Mutations in a nanobody directed at bacterial thioredoxin

Target, bacterial thioredoxin: MISEIKDTNFAEIIKSSSEPVVVDFWASWCGPCKMLAPVIDEISGEIGDKAKFFKLNVDENPVTSTQYKIASIPTVMVLKNGEVVDTLVGFRPKDAIKSVIEKHI

Starting binder, a 121-residue nanobody: EVQLVESGGGLVQPGGSLTLSCAASGFSISSYIMAWYRQAPGKKRELVAGISSSGITAYMDSVKGRFTISRDNAKNSVYLQMNSLRAEDTAVYYCARYYDIYSAREEDIHWGQGTLVTVSS

Here is the predicted structure of the unmutated complex.
């Protein structure tokens, strides 16, 4: 199960992580986000020792959503050393998402 | 009385375009999540596109890149631009208002009457 990240701790988690950080931006009304969630869980079970996985609810966390200019959900964002290194907008199959994340491990 | 009135449906050939409109009355859409759903014969009603009060959008995978949801709070209206239409897009399309950003349960959604889109060669 992937931990939530929030406006209150986003900067701290990103700054303190030596591994790539993967953030799934979602909302409760977003059907495609709900379809993506188990895909991300599966990936985290396979490579979770090499990257940290979080989810962020965009309705509850407007500061972070605005800061990173999230315009459409789902969005999977990969951060490394405090910087965004990749972004996937929209639903994607498992292999596509995993390949993008593995580029930064 | 809360009402959502859809318009713009019709018969169109594959590859064609339609613009659906949803005129809201009895409330202001400005604070609500608004959406378009569709229901094909024999299938469950499914989310096509949604737009939050702040403008964040979501699209089902099969329509991404072809459909665009937008809102005009001044006109109290929501739109769905549908391009590159395919036979599988044939359905009754419903405008929807979510009650609460915290719960997206279907029993909490206020539905319009629907507008039929038929994509046929």
């Amino acid at each position: 199960m992937i931990s939530e990240i929030k406006d209150t701790n986003f900067a701290e988690i990103i700054k303190s992580s030596s591994e790539p950080v993967v953030v799934d931006f979602w909302a409760s009304w977003c059907g495609p986000c709900k379809m993506l969630a188990p895909v991300i869980d599966e990936i985290s079970g396979e490579i979770g020792d090499k990257a940290k996985f979080f989810k962020l609810n965009v309705d509850e966390n407007p500061v972070t959503s605005t800061q990173y200019k999230i315009a459409s959900i789902p969005t999977v964002m990969v951060l490394k050393n405090g910087e965004v290194v990749d972004t996937l907008v929209g639903f994607r199959p498992k292999d596509a998402i995993k390949s993008v994340i593995e580029k930064h491990i | 009385e809360v009402q959502l009135v859809e318009s713009g449906g019709g018969l169109v050939q594959p590859g064609g375009s339609l613009t659906l409109s949803c005129a809201a009355s009895g409330f202001s859409i400005s604070s609500y999540i608004m959406a378009w759903y569709r229901q094909a014969p024999g299938k469950k009603r499914e989310l096509v596109a949604g737009i939050s009060s702040s403008g964040i959008t979501a699209y089902m995978d099969s329509v991404k890149g072809r459909f665009t949801i937008s809102r005009d709070n001044a006109k109290n209206s929501v739109y769905l631009q549908m391009n590159s239409l395919r036979a599988e897009d044939t359905a009754v399309y419903y405008c929807a208002r979510y009650y609460d950003i915290y719960s997206a349960r279907e029993e909490d959604i206020h539905w319009g009457q629907g507008t039929l889109v038929t994509v046929s060669s």

The site includes Trp29 and Cys30 of thioredoxin's active-site motif and the nearby loop from Ile70 to Ile73. Numbering is sequential along each chain and follows no antibody scheme. All structures and binding effects described here are computed predictions, not experimental findings.

At the start, binder Ile33, Ser52, Ala58 and Tyr98 surround target Trp29. In the binder's CDR2 loop, Ile56 rests against target Val58, Ser72 and Ile73, while binder Thr57 pairs its backbone with that of target Ala71 and Ile73. Each mutant is made from, and compared with, the best design so far, called the working design.

S52Y with I56N, both in CDR2, produces looser predicted binding than the starting design. Binder Ser52 lies against target Trp29, where a tyrosine would need much more room, and asparagine puts a polar amide where binder Ile56 meets the hydrophobic target residues Val58 and Ile73. The mutant cannot be placed reliably on the target, and either mutation could be responsible. Neither is kept.

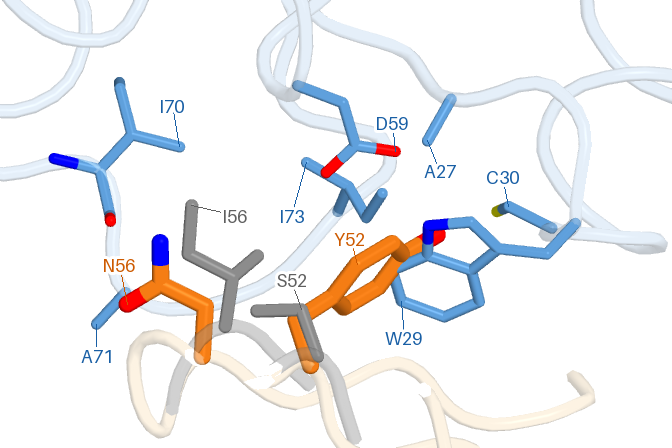
S52Y and I56N laid onto the earlier pose near target Trp29, Asp59 and Ile73, with old side chains gray, new ones orange and target residues blue. Throughout, dashed lines are the polar contacts of just the one model drawn; the discussion ignores those that don't recur across predictions.

What Y98R with Y102S does to predicted binding is strengthen it greatly. In CDR3, binder Arg98 still leans on target Trp29, although it loses the tyrosine's hydrogen bond to that residue's backbone. Binder Tyr102 only grazes target Ser28 and Glu60, whereas Ser102 forms a hydrogen bond with Glu60. A short hydroxyl side chain suits a carboxylate partner and may explain the gain, but the two contributions cannot be separated. Both mutations enter the working design.

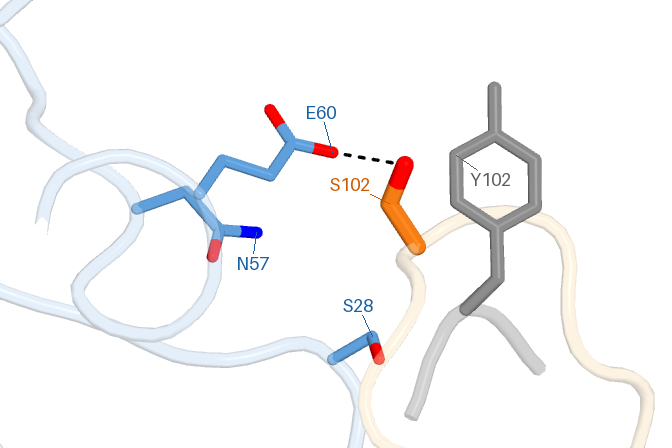
Y102S beside target Ser28, Asn57 and Glu60.

The mutant carrying A58S and I101S is, by prediction, probably a worse binder. Binder Ser58 keeps the alanine's contacts with target Trp29, Cys30 and Ile73 and adds a hydrogen bond to the Ile73 backbone. In CDR3, a faint contact between position 101 and target Ser28 becomes a hydrogen bond from the binder backbone. These bonds bring no net benefit, perhaps because a hydroxyl at 58 must shed water to enter largely nonpolar surroundings. The pair is dropped.

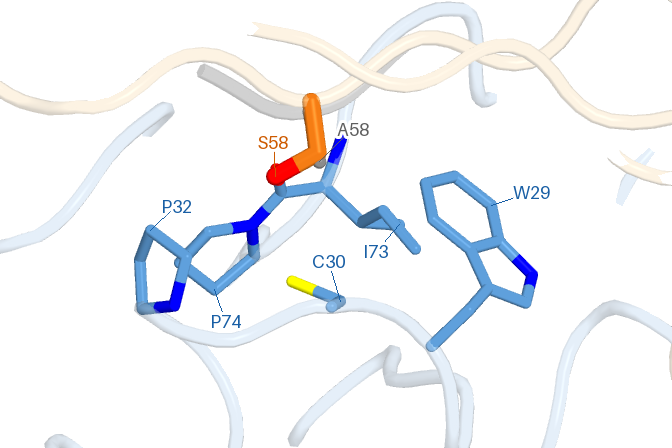
A58S among target Trp29, Cys30, Pro32 and Ile73.

Following I101S alone, the binder is expected to hold the target about as tightly as the working design does. Either side chain merely brushes target Ser28, so there is little contact to lose. The result points to A58S, alone or in combination, as the likelier source of the preceding loss. Binder Ile101 stays.

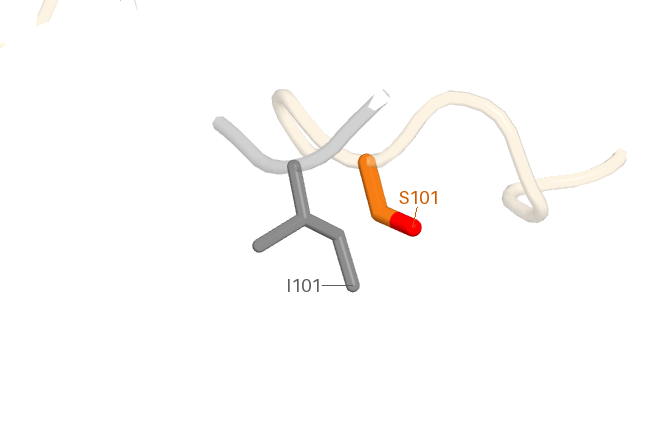
I101S, with no target residue near enough to be drawn.

The predicted verdict on T57I is essentially unaffected binding. Binder Ile57 retains the backbone pairing with target Ala71 and Ile73 but gives up the threonine's further hydrogen bonds to target Ala71 and Ser72. Those bonds appear dispensable, and isoleucine, beta-branched like threonine, suits an extended backbone. The working design is unchanged.

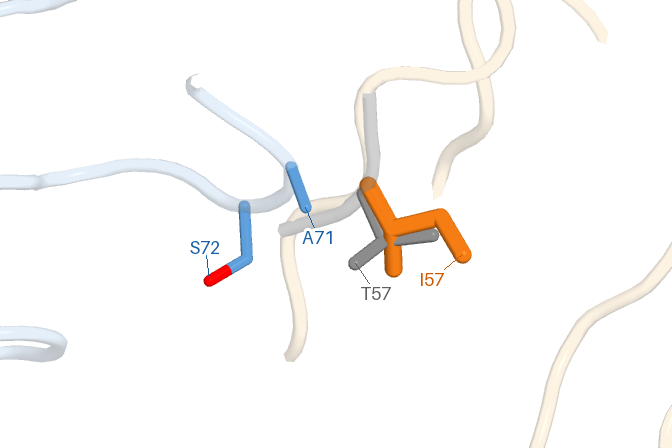
T57I next to target Ala71 and Ser72.

Y99P with I101S, when compared with the working design, produces roughly equivalent computed binding. Binder position 99 in CDR3 makes no lasting target contact as tyrosine or proline, and position 101 remains at the fringe of target Ser28. Binder Asp100 now comes close to target Asp59, a potentially repulsive pairing of negative charges, though no net penalty shows. The mutations are not carried forward.

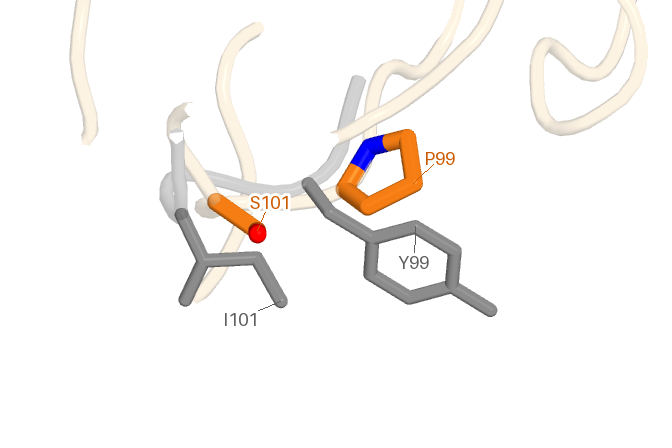
Y99P and I101S, with no target residue close enough to show.

The modelled effect of I56Y is to weaken binding severely. Binder Ile56 fits against target Val58, Ser72 and Ile73, and with tyrosine there the complex has no dependable arrangement. The likely inference is that a long, rigid aromatic side chain does not fit the space that a compact aliphatic one fills. Isoleucine is retained.

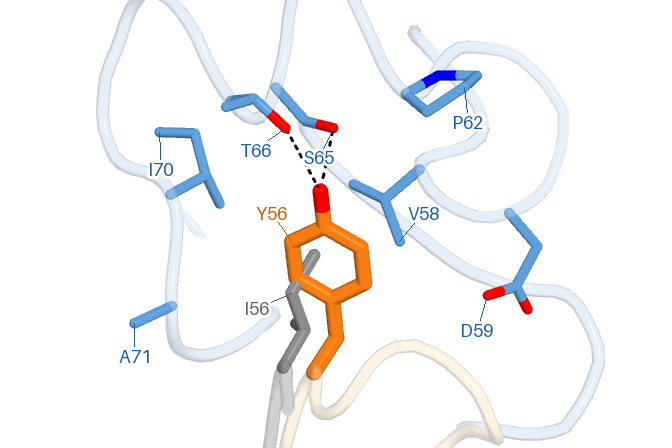
I56Y with target Val58, Ser65, Ile70 and Ala71.

I56E together with R98G is predicted to make what is probably a far worse binder. Glutamate brings a charge to the hydrophobic contact between binder Ile56 and target Val58 and Ile73, while glycine removes the binder Arg98 side chain that covers target Trp29. No trustworthy binding geometry emerges. Either mutation could be costly, and both are discarded.

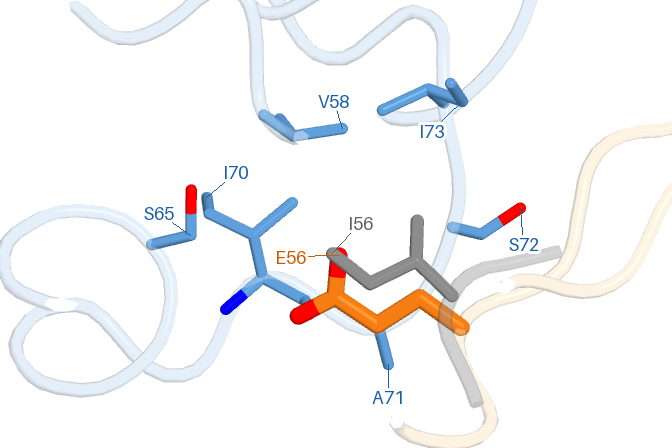
I56E laid onto the earlier pose, near target Val58, Ser72 and Ile73.

Following T57I and D100P, the binder is predicted to bind the target more tightly. Binder Ile57 again keeps only the backbone pairing with target Ala71 and Ile73, and binder position 100 skims target Asp59 both before and after. Since T57I alone is neutral, the gain seems to need D100P, by itself or together with Ile57. Proline removes a negative charge near an acidic target residue and may stiffen CDR3, although the contacts establish neither explanation. Both mutations join the working design.

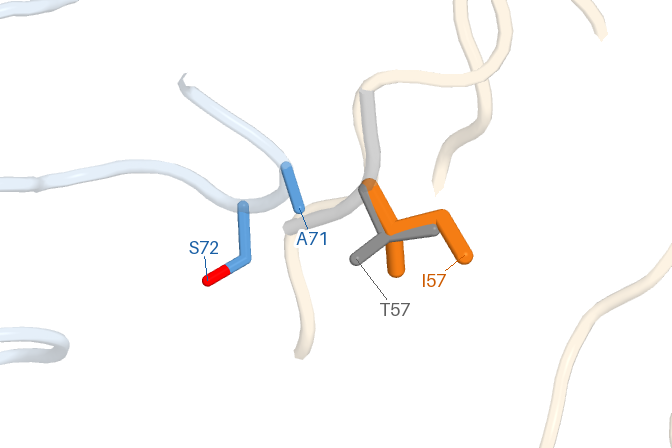
T57I alongside target Ala71 and Ser72.

For S52L with S102R, the prediction comes down to much poorer binding. Binder Ser52 sits at the edge of target Trp29 and Asp59, and binder Ser102 hydrogen-bonds to target Glu60. Arginine could in principle pair with that glutamate, but the mutant finds no convincing placement. Added bulk at one or both positions is a plausible cause, and the serines stay.

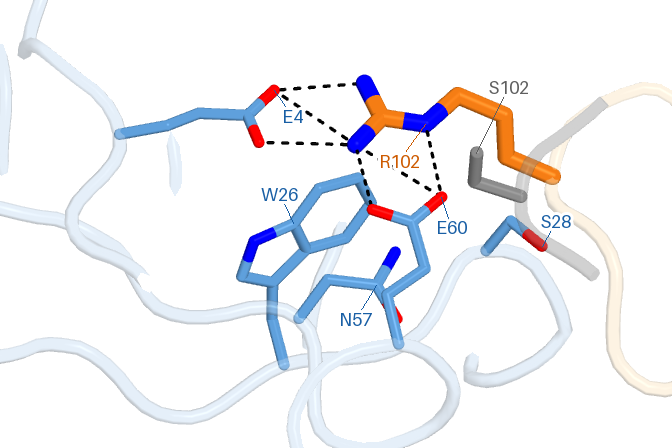
S102R near target Trp26, Ser28, Asn57 and Glu60.

The reversion I57T, set against the working design, produces looser predicted binding. Binder Thr57 keeps the backbone pairing and regains hydrogen bonds to target Ala71 and Ser72, so the contacts do not explain the loss. With binder Pro100 present, isoleucine is preferred where earlier it made no difference, which suggests that the two positions act together. Ile57 is kept.

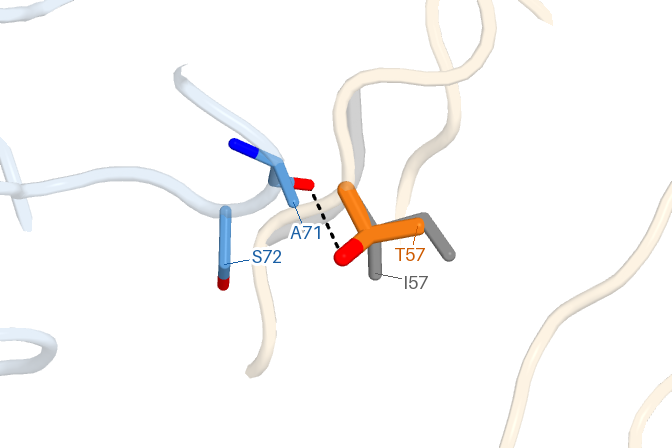
I57T beside target Ala71 and Ser72.

What I56L with I101L does to computed binding is weaken it sharply. Binder Leu56 still meets target Val58 but exchanges target Ser72 and Ile73 for Ile70 and Ala71. Binder Leu101, like the isoleucine it replaces, hardly reaches target Ser28. The shifted packing makes position 56 the stronger suspect and suggests that branching matters as well as hydrophobicity, though I56L is not tested alone. Neither leucine is adopted.

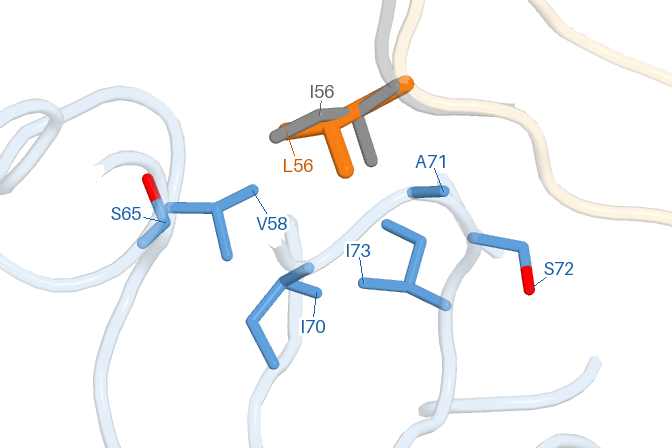
I56L among target Val58, Ile70, Ala71, Ser72 and Ile73.

I101S, made on the current working design, probably gives a better binder according to the prediction. Binder position 101 has only glancing contact with target Ser28 before and after, so no new interaction there accounts for the gain. The same mutation is neutral before binder Ile57 and Pro100 arrive, and a small polar residue may suit the loop better once proline precedes it. Ser101 is carried forward.

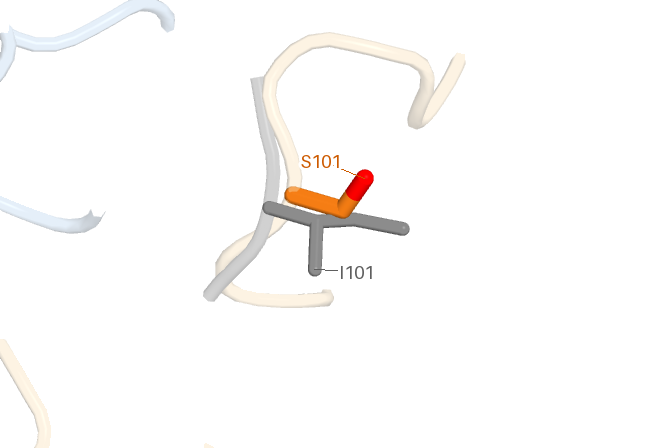
I101S, with no target residue within drawing range.

Following I57T in this new background, the binder is expected to bind less tightly. Both residues pair their backbone with target Ala71 and Ile73, and this time threonine adds no further hydrogen bond. The contacts again offer no reason for the loss, but the preference for isoleucine holds in both backgrounds containing binder Pro100. The working design stands.

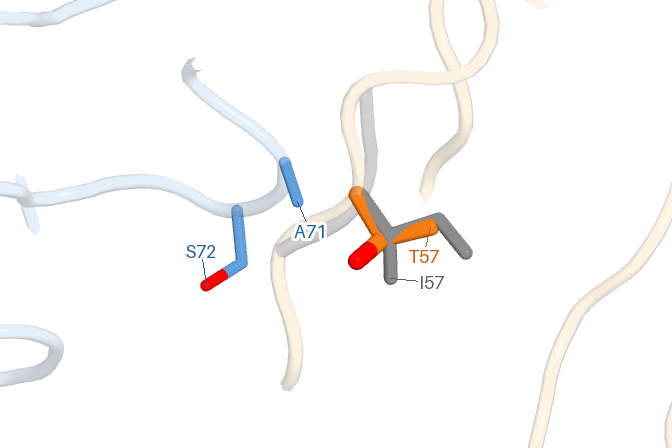
I57T with target Ala71 and Ser72.

The computed verdict on A58F with S102N is far poorer binding. The methyl group of binder Ala58 nestles among target Trp29, Cys30 and Ile73, where a phenyl ring probably has no room. Binder Ser102 bonds to target Glu60 through both backbone and side chain, an arrangement that the longer asparagine might disturb. The mutant's position on the target is uncertain, and the loss cannot be assigned to one mutation. Both are set aside.

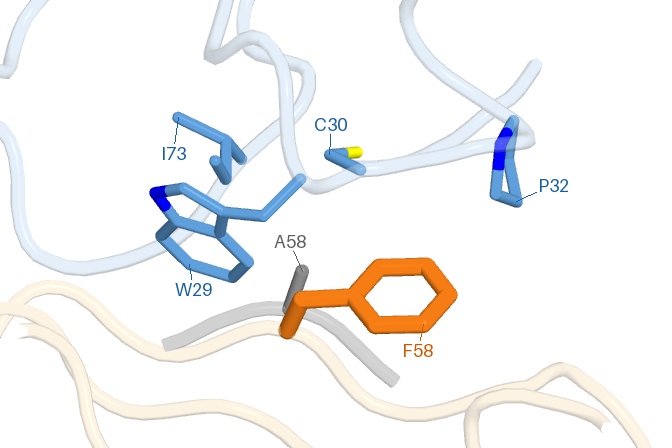
A58F beside target Trp29, Cys30, Pro32 and Ile73.

Y59F in CDR2, when compared with the working design, produces about equivalent predicted binding. Either ring makes only marginal contact with target Pro32, so the tyrosine hydroxyl appears to contribute little. Binder Ile57 gains a packing contact with target Ser72 without evident benefit. Binder Tyr59 remains.

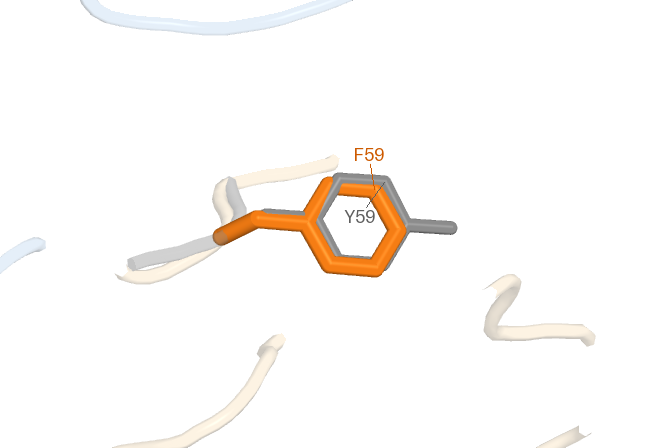
Y59F, with no target residue close enough to appear.

The expected effect of I57D with A58V is to weaken binding greatly. No reliable complex is obtained, so only the old contacts offer guidance. Aspartate favors an extended backbone less than isoleucine does and could unsettle the pairing with target Ala71 and Ile73. Valine may overfill the space that binder Ala58 occupies among target Trp29, Cys30 and Ile73. Neither mutation is kept.

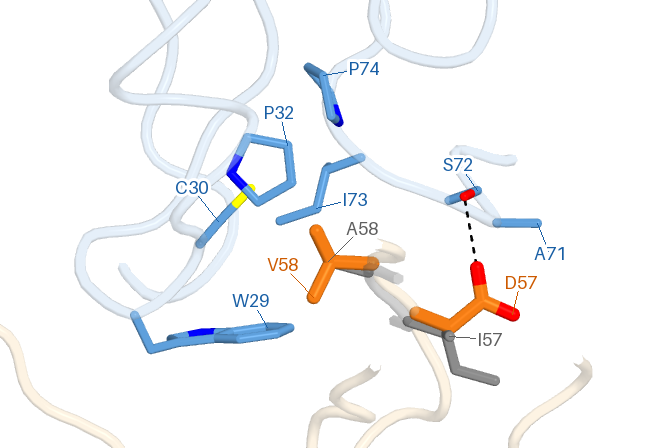
I57D and A58V near target Trp29, Cys30, Ala71 and Ile73.

The mutant carrying G50N and S52R is modelled as probably a much worse binder. Binder Gly50 and Ser52, both in CDR2, lightly touch target Trp29, and the serine also borders target Asp59. Despite the chance of a salt bridge to that aspartate, the mutant has no well-defined binding mode. Small residues may be needed at one or both positions to leave room for the tryptophan. The pair is rejected.

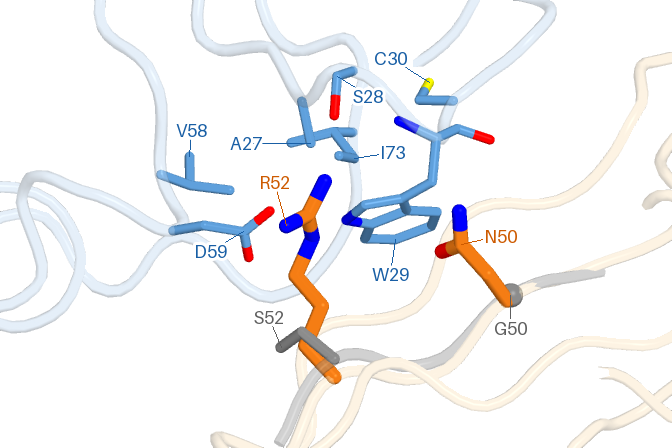
G50N and S52R laid onto the earlier pose, near target Trp29, Cys30 and Asp59.

The best design overall carries T57I, Y98R, D100P, I101S and Y102S. It is predicted to bind far better than the start, and its modelled interface is of moderate confidence.

Final binder: EVQLVESGGGLVQPGGSLTLSCAASGFSISSYIMAWYRQAPGKKRELVAGISSSGIIAYMDSVKGRFTISRDNAKNSVYLQMNSLRAEDTAVYYCARRYPSSSAREEDIHWGQGTLVTVSS

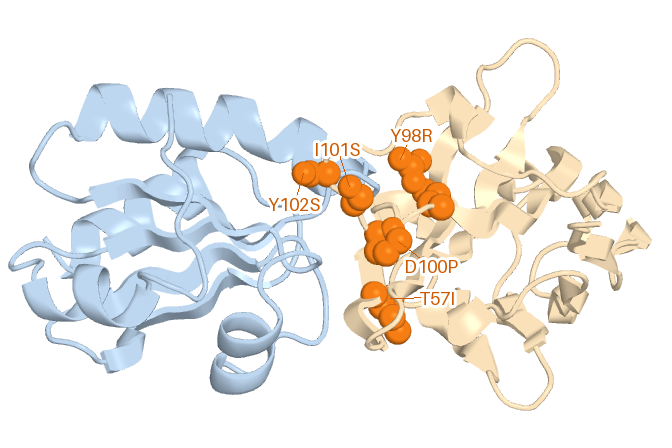
The final complex, with the target pale blue, the binder pale orange and the side chains that differ from the start as orange spheres.

Against this target, the predictions favor a binder that encloses target Trp29 and runs its CDR2 backbone along target Ala71 to Ile73. Binder Ile33, Ala58 and Arg98 cover the tryptophan, and framework Leu47 rests on target Cys30. Binder position 56 favors isoleucine against target Val58, Ser72 and Ile73, and binder position 58 favors the small, nonpolar alanine. Binder position 57 supplies the backbone pairing, with isoleucine preferred to threonine once Pro100 is present. In CDR3, the favored combination is Arg98, Pro100, Ser101 and a serine at 102 that hydrogen-bonds to target Glu60.

The predictions disfavor tyrosine at binder position 56. Mutants with asparagine, glutamate or leucine there also lose, as do those with aspartate at 57, glycine at 98, or larger replacements for the small residues at 50, 52, 58 and 102, although that evidence comes from paired mutations. Added hydrogen bonds do not by themselves improve predicted binding, and a neutral mutation can become useful after the rest of the binder changes. Overall, the predictions favor a close hydrophobic fit in CDR2, small residues that leave room for target Trp29, and a short polar partner for target Glu60.